Target, a bacterial DNA-binding transcriptional regulator of the MarR family: MGKRMILPFNLLILKVFHAQKNRVRPAMAEIGLSPGQPKLLTFLALHGECLQKELAAACDIEPATISKLLNLLEENGLIARSDRAGDRRAVAVDLTEKGRRLYENEIRVRIEKINSDALRDFSEAEQQEFERYLRRMYRNLTGMPLD

Starting binder, a nanobody: EVQLVESGGGLVQAGGSLRLFCAASGFIDYLGRIAWLRQAPGKRREWVADIRRDGSANYADSVKDRFTISRDNAKNTVSLQMNSLKPEDTAIYFCARVLGGASSDLLGNEDYYTYWGQGTQVTVSS

The two are predicted to dock like this:
């Protein structure tokens, strides 16, 4: 066995996370999306219209940062916002039809390709067990299920 | 852990009325764009009506002028007022959240909804 070093678990996670991020970031840049924007669009595509504060909390984005990201997305016609009597705490956010098309045709397709590459040579059983292990680890670290 | 819950179903005579309610809880409890769908025995689930945040609504031809979808922001609910009920309105009624950016033309396709309620039975006797 030619092992001289086994990476500590935390470094293994870090390297895999960065490898995945380094594939995703340029793929999103190809379609004009900056960091933070793909997850906002993906969340809206999967969960529907929600309040800006709910979106910020779900995506772990600071309130000032999410405002700037949404301004840019709205300028590009990818989302729409609606106020209730000018109350910014009750601002709702939804995808436009253009935003949905970008998600379906560009964002989702690119992410699925990257995921397929990452899982190359995994059997279906191995993928299911890997997902189970990741969900268990998340629950151990946070006390909450991912589902 | 978003959960939708329907209520207000029951048995009613033809020509009668019922009001259904839909509420949400979980990390997204804002209702957003909500639709009502129904499934009669042996049939596919069909879209009945939907309502956007601004209150604009759309209806299936079969219920137009008899059903009214509305939202109550203070109670955080969407409701479906069903008048002039007919035996063919007998079905399990579901509320569901419409996926972001879905065109109204696509609401007949169940793939454009997320987070479904368990359904409430409406039975219209003749």
């Amino acid at each position: 066995m030619g092992k001289r070093m086994i990476l500590p678990f935390n470094l293994l996670i870090l390297k895999v996370f960065h490898a995945q991020k380094n594939r995703v970031r340029p793929a999103m840049a190809e379609i004009g999306l900056s960091p933070g924007q793909p997850k906002l669009l993906t969340f809206l595509a999967l969960h529907g219209e929600c309040l800006q504060k709910e979106l910020a909390a779900a995506c772990d984005i600071e309130p000032a940062t999410i405002s700037k990201l949404l301004n840019l997305l709205e300028e590009n016609g990818l989302i729409a916002r609606s106020d209730r009597a000018g109350d910014r705490r009750a601002v709702a956010v939804d995808l436009t039809e253009k935003g949905r098309r970008l998600y379906e045709n560009e964002i989702r397709v690119r992410i699925e390709k990257i995921n397929s590459d990452a899982l190359r040579d995994f059997s279906e059983a191995e993928q299911q067990e890997f997902e189970r292990y990741l969900r268990r680890m998340y629950r151990n670290l946070t006390g909450m299920p991912l589902d | 852990e978003v959960q939708l819950v329907e209520s207000g179903g029951g048995l009613v005579q033809a020509g009668g009325s019922l009001r259904l309610f839909c509420a949400a809880s979980g990390f997204i409890d804002y209702l957003g764009r909500i639709a009502w769908l129904r499934q009669a025995p042996g049939k596919r689930r069909e879209w009945v009506a939907d309502i956007r945040r601004d209150g604009s609504a759309n209806y299936a031809d079969s219920v137009k002028d008899r059903f009214t979808i509305s939202r109550d922001n203070a109670k955080n609910t969407v409701s479906l007022q069903m008048n002039s009920l007919k035996p063919e309105d007998t079905a399990i009624y579901f509320c569901a959240r419409v996926l972001g950016g879905a065109s109204s033309d696509l609401l007949g396709n169940e793939d454009y909804y997320t987070y479904w309620g368990q359904g409430t039975q409406v039975t219209v006797s003749s």

The target site includes a helix end and loop running from Phe43 to Leu51, the nearby Glu54, a strand carrying Asp94 and Leu95, and a charged helix bearing Glu97, Arg100, Glu104 and Arg108. Numbering is sequential along each chain and follows no antibody scheme. All structures and binding effects described here are computed predictions, and none has been measured. Each round makes replacements in the incumbent, the best binder so far.

## Round 1: Y30I

Y30I exchanges an aromatic side chain in the binder's CDR1 for a branched aliphatic one. The starting design has no reliable placement on the target, so Tyr30 has no assignable partners. The variant scores below the start. Its placement is also uncertain, leaving the drop unexplained.

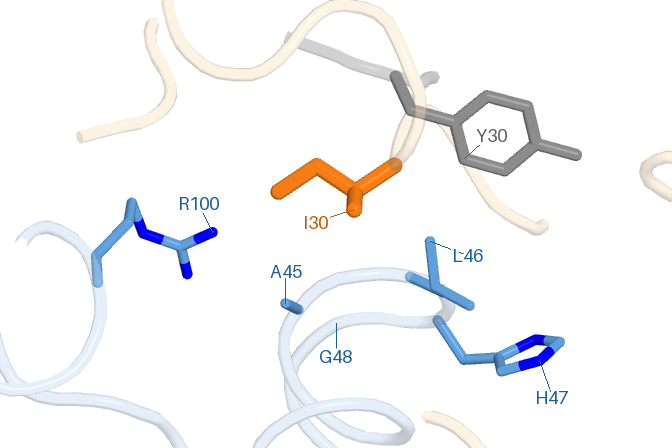
Y30I near target Ala45 to Gly48 and Arg100, with the old binder overlaid on the new pose, the old side chain gray, the new one orange and target residues blue. These views use one predicted model apiece and draw its polar contacts as dashes; the description keeps to bonds found in a majority of the models.

## Round 2: T114P

T114P puts proline in CDR3, replacing a threonine whose contacts are unknown. It ranks lower than the start, again without a dependable pose. Proline removes a backbone NH and restricts the chain, which may not suit this position.

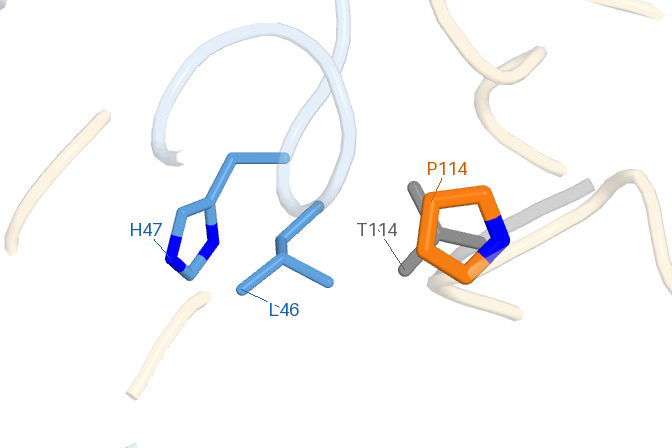
T114P beside target Leu46 and His47.

## Round 3: G32N

G32N adds a polar amide at CDR1's Gly32, which has no established partners. The result is inferior by the score, and the start remains the incumbent. The modelled complex is too uncertain to supply a reason.

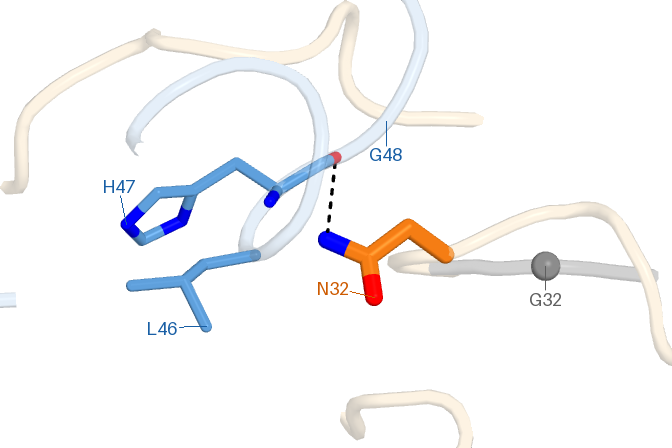
G32N near target Leu46, His47 and Gly48, with the old binder overlaid on the new pose.

## Round 4: G32L

G32L gives the same glycine a hydrophobic side chain. This variant also scores below the start and has no settled pose. Since both polar and nonpolar replacements lose ground, the loop may prefer glycine's small size or flexibility.

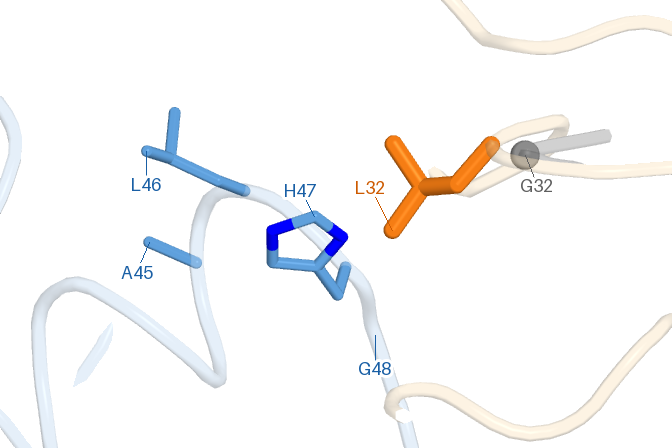
G32L near target Ala45 to Gly48, with the old binder overlaid on the new pose.

## Round 5: S103P and D111Y

S103P and D111Y replace a serine and an aspartate in CDR3, neither with known contacts. The pair ranks far higher and becomes the incumbent.

The binder now has a confident placement. Its Tyr111 packs against target Glu104 and hydrogen-bonds to Glu104 and Arg108, while its Pro103 grazes target Glu97. Tyrosine may relieve repulsion between acidic groups while adding packing surface, and proline may stiffen the loop. Their contributions cannot be separated.

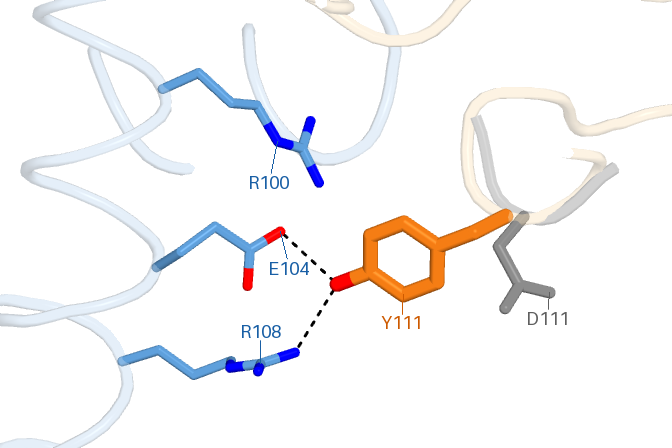
D111Y with target Arg100, Glu104 and Arg108.

## Round 6: P103Y

P103Y substitutes tyrosine for the proline that brushes target Glu97. The variant is predicted to bind far more weakly, and its pose becomes unreliable. So large a loss from so light a contact suggests that proline shapes the loop, though tyrosine may also be too bulky. Pro103 stays.

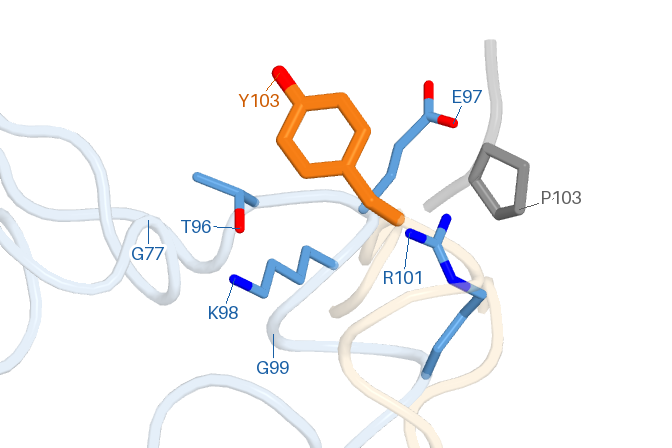
P103Y overlaid on the earlier pose, near target Thr96 to Gly99 and Arg101.

## Round 7: A102V

A102V enlarges a CDR3 alanine that lightly touches target Glu97. It scores above the incumbent and is carried forward. Val102 makes marginal contact with target Arg100, while binder Arg97 stops packing against target His47. These contacts do not readily explain the gain, although a branched side chain could help restrain the loop.

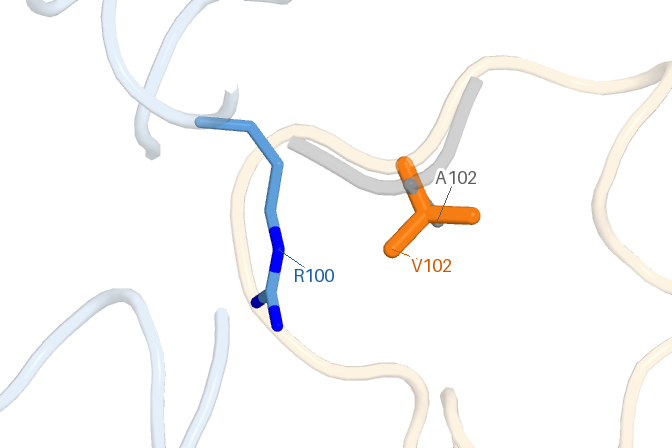
A102V beside target Arg100.

## Round 8: R97K and L99K

R97K and L99K place lysines in CDR3. Beforehand, binder Arg97 hydrogen-bonds to the backbone of target His47, and binder Leu99 rests against target Leu46 and Arg100. The combination is superior by the score, and both replacements are kept.

Lys97 packs against target Gly48 and hydrogen-bonds to the backbone of Glu49, while Lys99 skims target Leu44 to Leu46, Gly48 and Arg100. Elsewhere, binder Gly101 gains a backbone-to-backbone hydrogen bond with target Leu95, and binder Thr114 bonds to the backbone of target Leu46. Binder Arg53 forms a salt bridge with target Glu49, giving up its backbone hydrogen bond to that residue and its packing against Leu51. The salt bridge from binder Arg52 to target Asp94 is lost. The benefit may come from this broader resettling, and neither lysine can be credited alone.

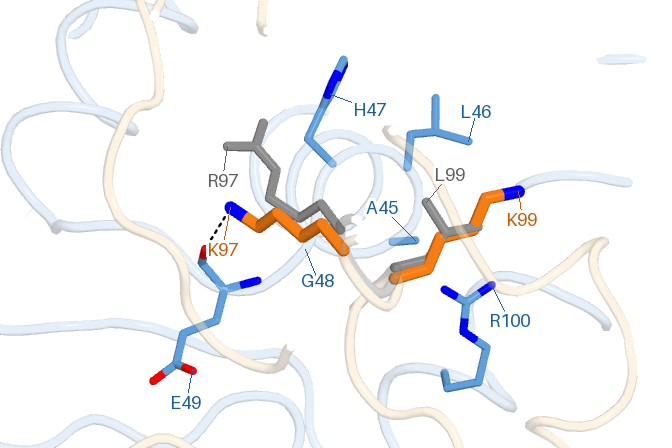
R97K and L99K with target Ala45 to Glu49 and Arg100.

## Round 9: T114A

T114A trims the threonine that hydrogen-bonds to the backbone of target Leu46 and packs against His47. Predicted binding is tighter, making this the new incumbent. Ala114 retains the His47 packing without the hydrogen bond. That bond may have done little to repay the cost of taking a hydroxyl out of water, and alanine, unlike the proline tried earlier, preserves the backbone NH.

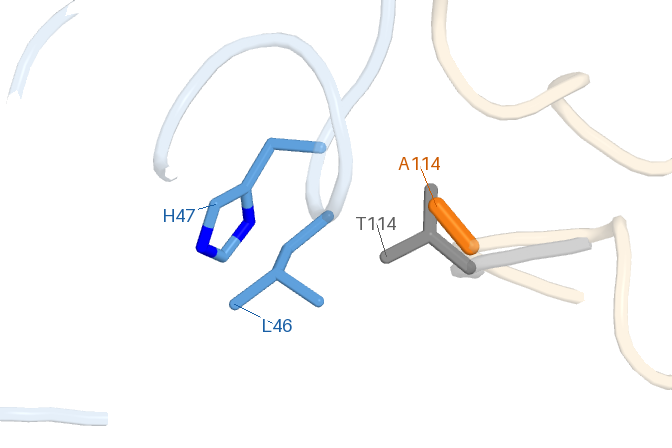
T114A beside target Leu46 and His47.

## Round 10: G101D

G101D adds an acidic side chain to the glycine whose backbone pairs with that of target Leu95. The variant ranks far lower and cannot be placed with confidence. Close backbone pairing may leave no room for a side chain, and the target's nearby Glu97 could make a negative charge less welcome still.

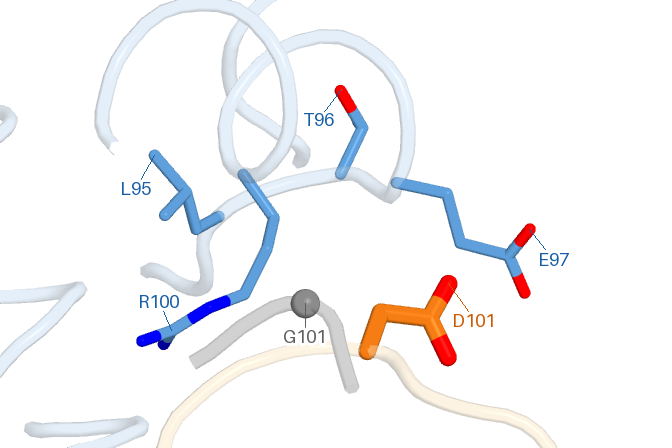
G101D overlaid on the earlier pose, near target Leu95, Thr96, Glu97 and Arg100.

## Round 11: Y30F and G32D

Y30F removes a hydroxyl from CDR1, and G32D adds a carboxylate. In the incumbent, Tyr30 lies against target Glu49, Cys50, Leu51, Ala85 and Ala92, while Gly32 just reaches Glu49. Together the replacements score far below the incumbent.

Neither new residue holds a consistent target contact, and binder Asp29 loses its backbone hydrogen bond to target Glu54. Asp32 may disturb a loop that prefers glycine, as rounds 3 and 4 suggest, and may repel target Glu49. The missing hydroxyl could also matter.

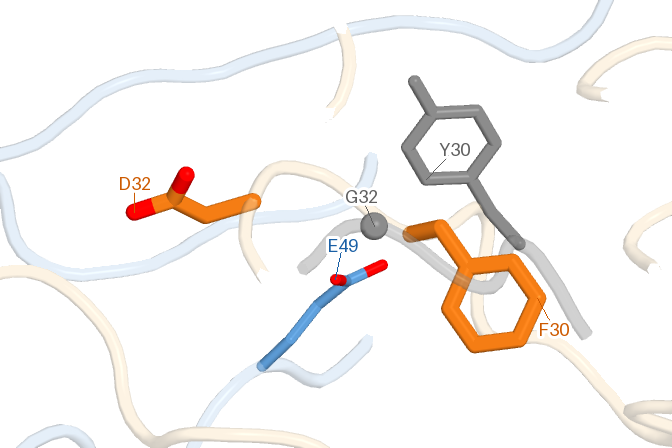
Y30F and G32D near target Glu49, with the old binder overlaid on the new pose.

## Round 12: K99D and G101L

K99D reverses the charge of a lysine that packs against target Ala45, Leu46 and the similarly charged Arg100. G101L enlarges the glycine paired with target Leu95. This design is far inferior by the score and has no trustworthy pose. Aspartate might be expected to attract the arginine, but lost lysine packing or crowding by leucine could outweigh that.

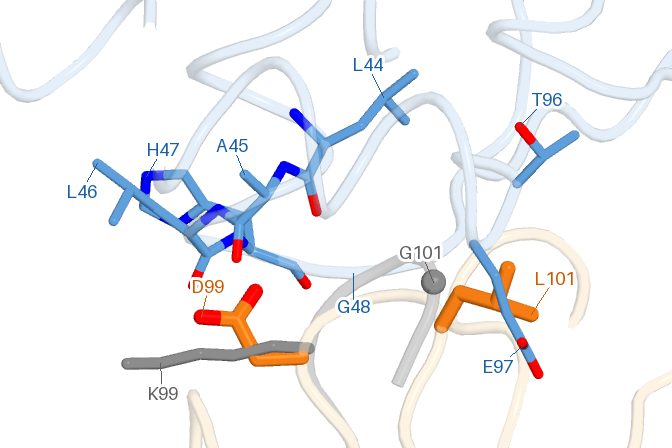
K99D and G101L overlaid on the earlier pose, near target Leu44 to Gly48, Thr96 and Glu97.

## Round 13: G100S

G100S adds a small polar side chain to binder Gly100, whose backbone hydrogen-bonds to target Arg100 and to the backbone of target Leu44. The variant ranks lower, so glycine stays.

Ser100 remains bonded to both partners, adds hydrogen bonds to target Asp94 and the Glu49 backbone, and packs against target Leu44, Gly48 and Leu95. Binder Glu1 also meets target Asp147. The added contacts do not explain the decline; fitting a side chain here may cost more in strain than it returns.

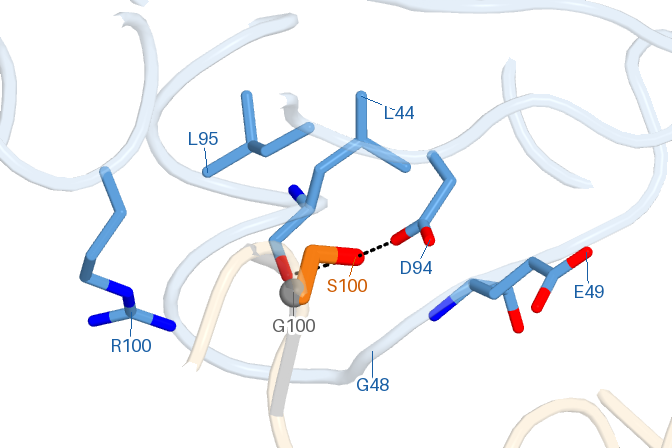
G100S among target Leu44, Gly48, Glu49, Asp94, Leu95 and Arg100.

## Round 14: G101T

G101T puts a neutral, branched residue at the glycine that bonds to the backbone of target Leu95. It is predicted to bind far more weakly, with no dependable placement. Because threonine and aspartate both fare badly, charge alone is an unlikely cause. The position probably needs glycine's size or backbone freedom.

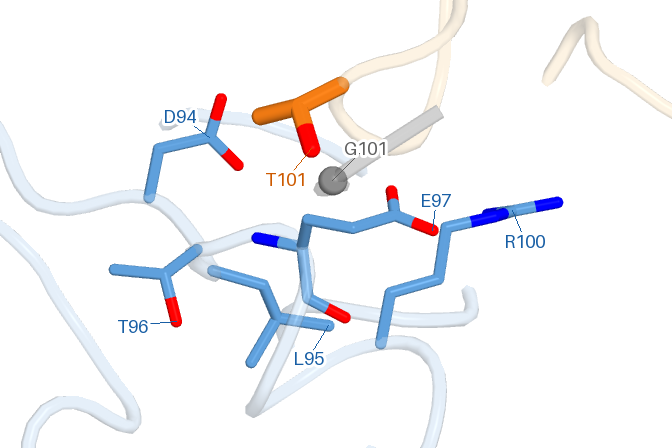
G101T near target Asp94 to Glu97 and Arg100.

## Round 15: G100V and A114L

G100V and A114L add hydrophobic bulk where binder Gly100 bonds to target Leu44 and Arg100, and binder Ala114 rests on target His47. The pair scores far below the incumbent, and its pose is uncertain. Crowding at binder position 100 would agree with the serine result, but the leucine may contribute too.

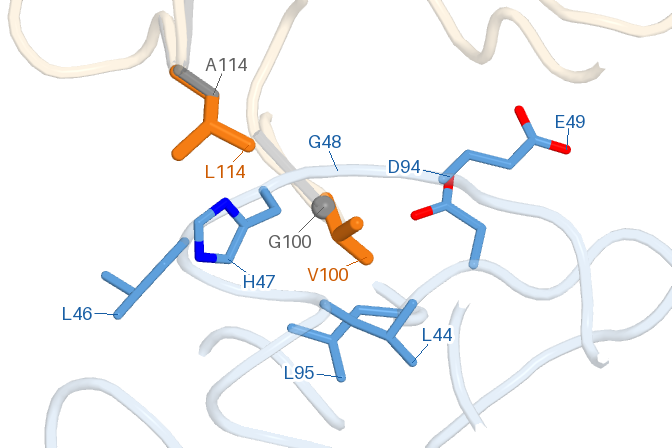
G100V and A114L overlaid on the earlier pose, near target Leu44, Leu46 to Glu49, Asp94 and Leu95.

## Round 16: G100Y and G101R

G100Y and G101R put large side chains on both glycines, whose backbones engage target Leu44, Arg100 and Leu95. The design ranks far lower and yields no reliable contacts. The likely reason, consistent with the other replacements here, is that the loop can no longer lie close against the target.

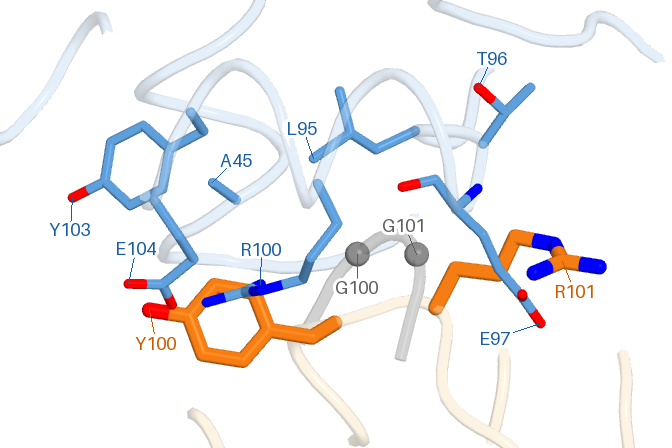
G100Y and G101R overlaid on the earlier pose, near target Ala45, Leu95 to Glu97, Arg100, Tyr103 and Glu104.

## Round 17: K97V and Y112E

K97V shortens the lysine that contacts target Gly48 and the Glu49 backbone. Y112E replaces a CDR3 tyrosine that grazes target Arg100 and Glu104. By the score, the variant is inferior to the incumbent.

Glu112 forms a salt bridge with target Arg100, but Val97 only brushes target His47. Binder Arg53 loses its packing against target Glu49 and comes near the like-charged target Arg84. The new bridge apparently fails to offset these changes, though neither replacement is tested alone.

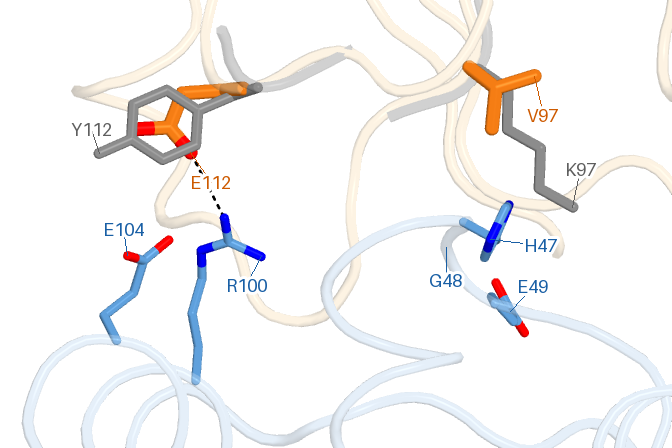
K97V and Y112E with target His47 to Glu49, Arg100 and Glu104.

## The resulting design

The best design is the incumbent from round 9, which carries R97K, L99K, A102V, S103P, D111Y and T114A. It ranks far higher than the start and has a confidently predicted interface.

Its sequence: EVQLVESGGGLVQAGGSLRLFCAASGFIDYLGRIAWLRQAPGKRREWVADIRRDGSANYADSVKDRFTISRDNAKNTVSLQMNSLKPEDTAIYFCAKVKGGVPSDLLGNEYYYAYWGQGTQVTVSS

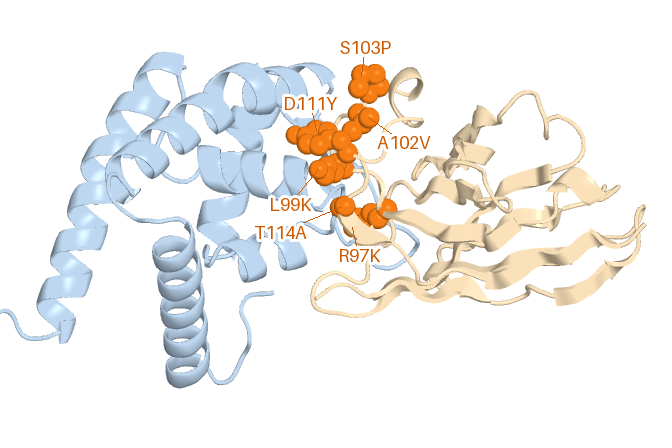
The whole complex, with the target pale blue, the binder pale orange and side chains that differ from the start as orange spheres.

The predictions favor a CDR3 that brings its backbone directly against the target. Glycines at binder positions 100 and 101 pair with the backbones of target Leu44 and Leu95, and every variant that replaces either ranks lower. Next to them, binder Val102 and Pro103 pack against target Arg100 and Glu97, respectively, and may hold the loop in shape.

Around this core, the favored binder has a long hydrogen-bond donor, Lys97, reaching the backbone of target Glu49, and Lys99 lying against target Ala45, Leu46 and Arg100. Its Tyr111 and Tyr115 combine ring packing with hydrogen bonds at target Glu104 and His47, respectively, and its small Ala114 also rests on His47. In CDR1, Ile28 supplies hydrophobic packing at target Phe43, the Asp29 backbone bonds to target Glu54, and aromatic Tyr30 covers target Glu49 to Leu51. CDR2's Arg53 offers a positive partner for target Glu49.

The predictions argue against side chains at binder positions 32, 100 and 101, tyrosine at 103 and proline at 114. They appear to favor a closely fitting loop over extra polar contacts, since a design can gain hydrogen bonds or a salt bridge here and still rank lower.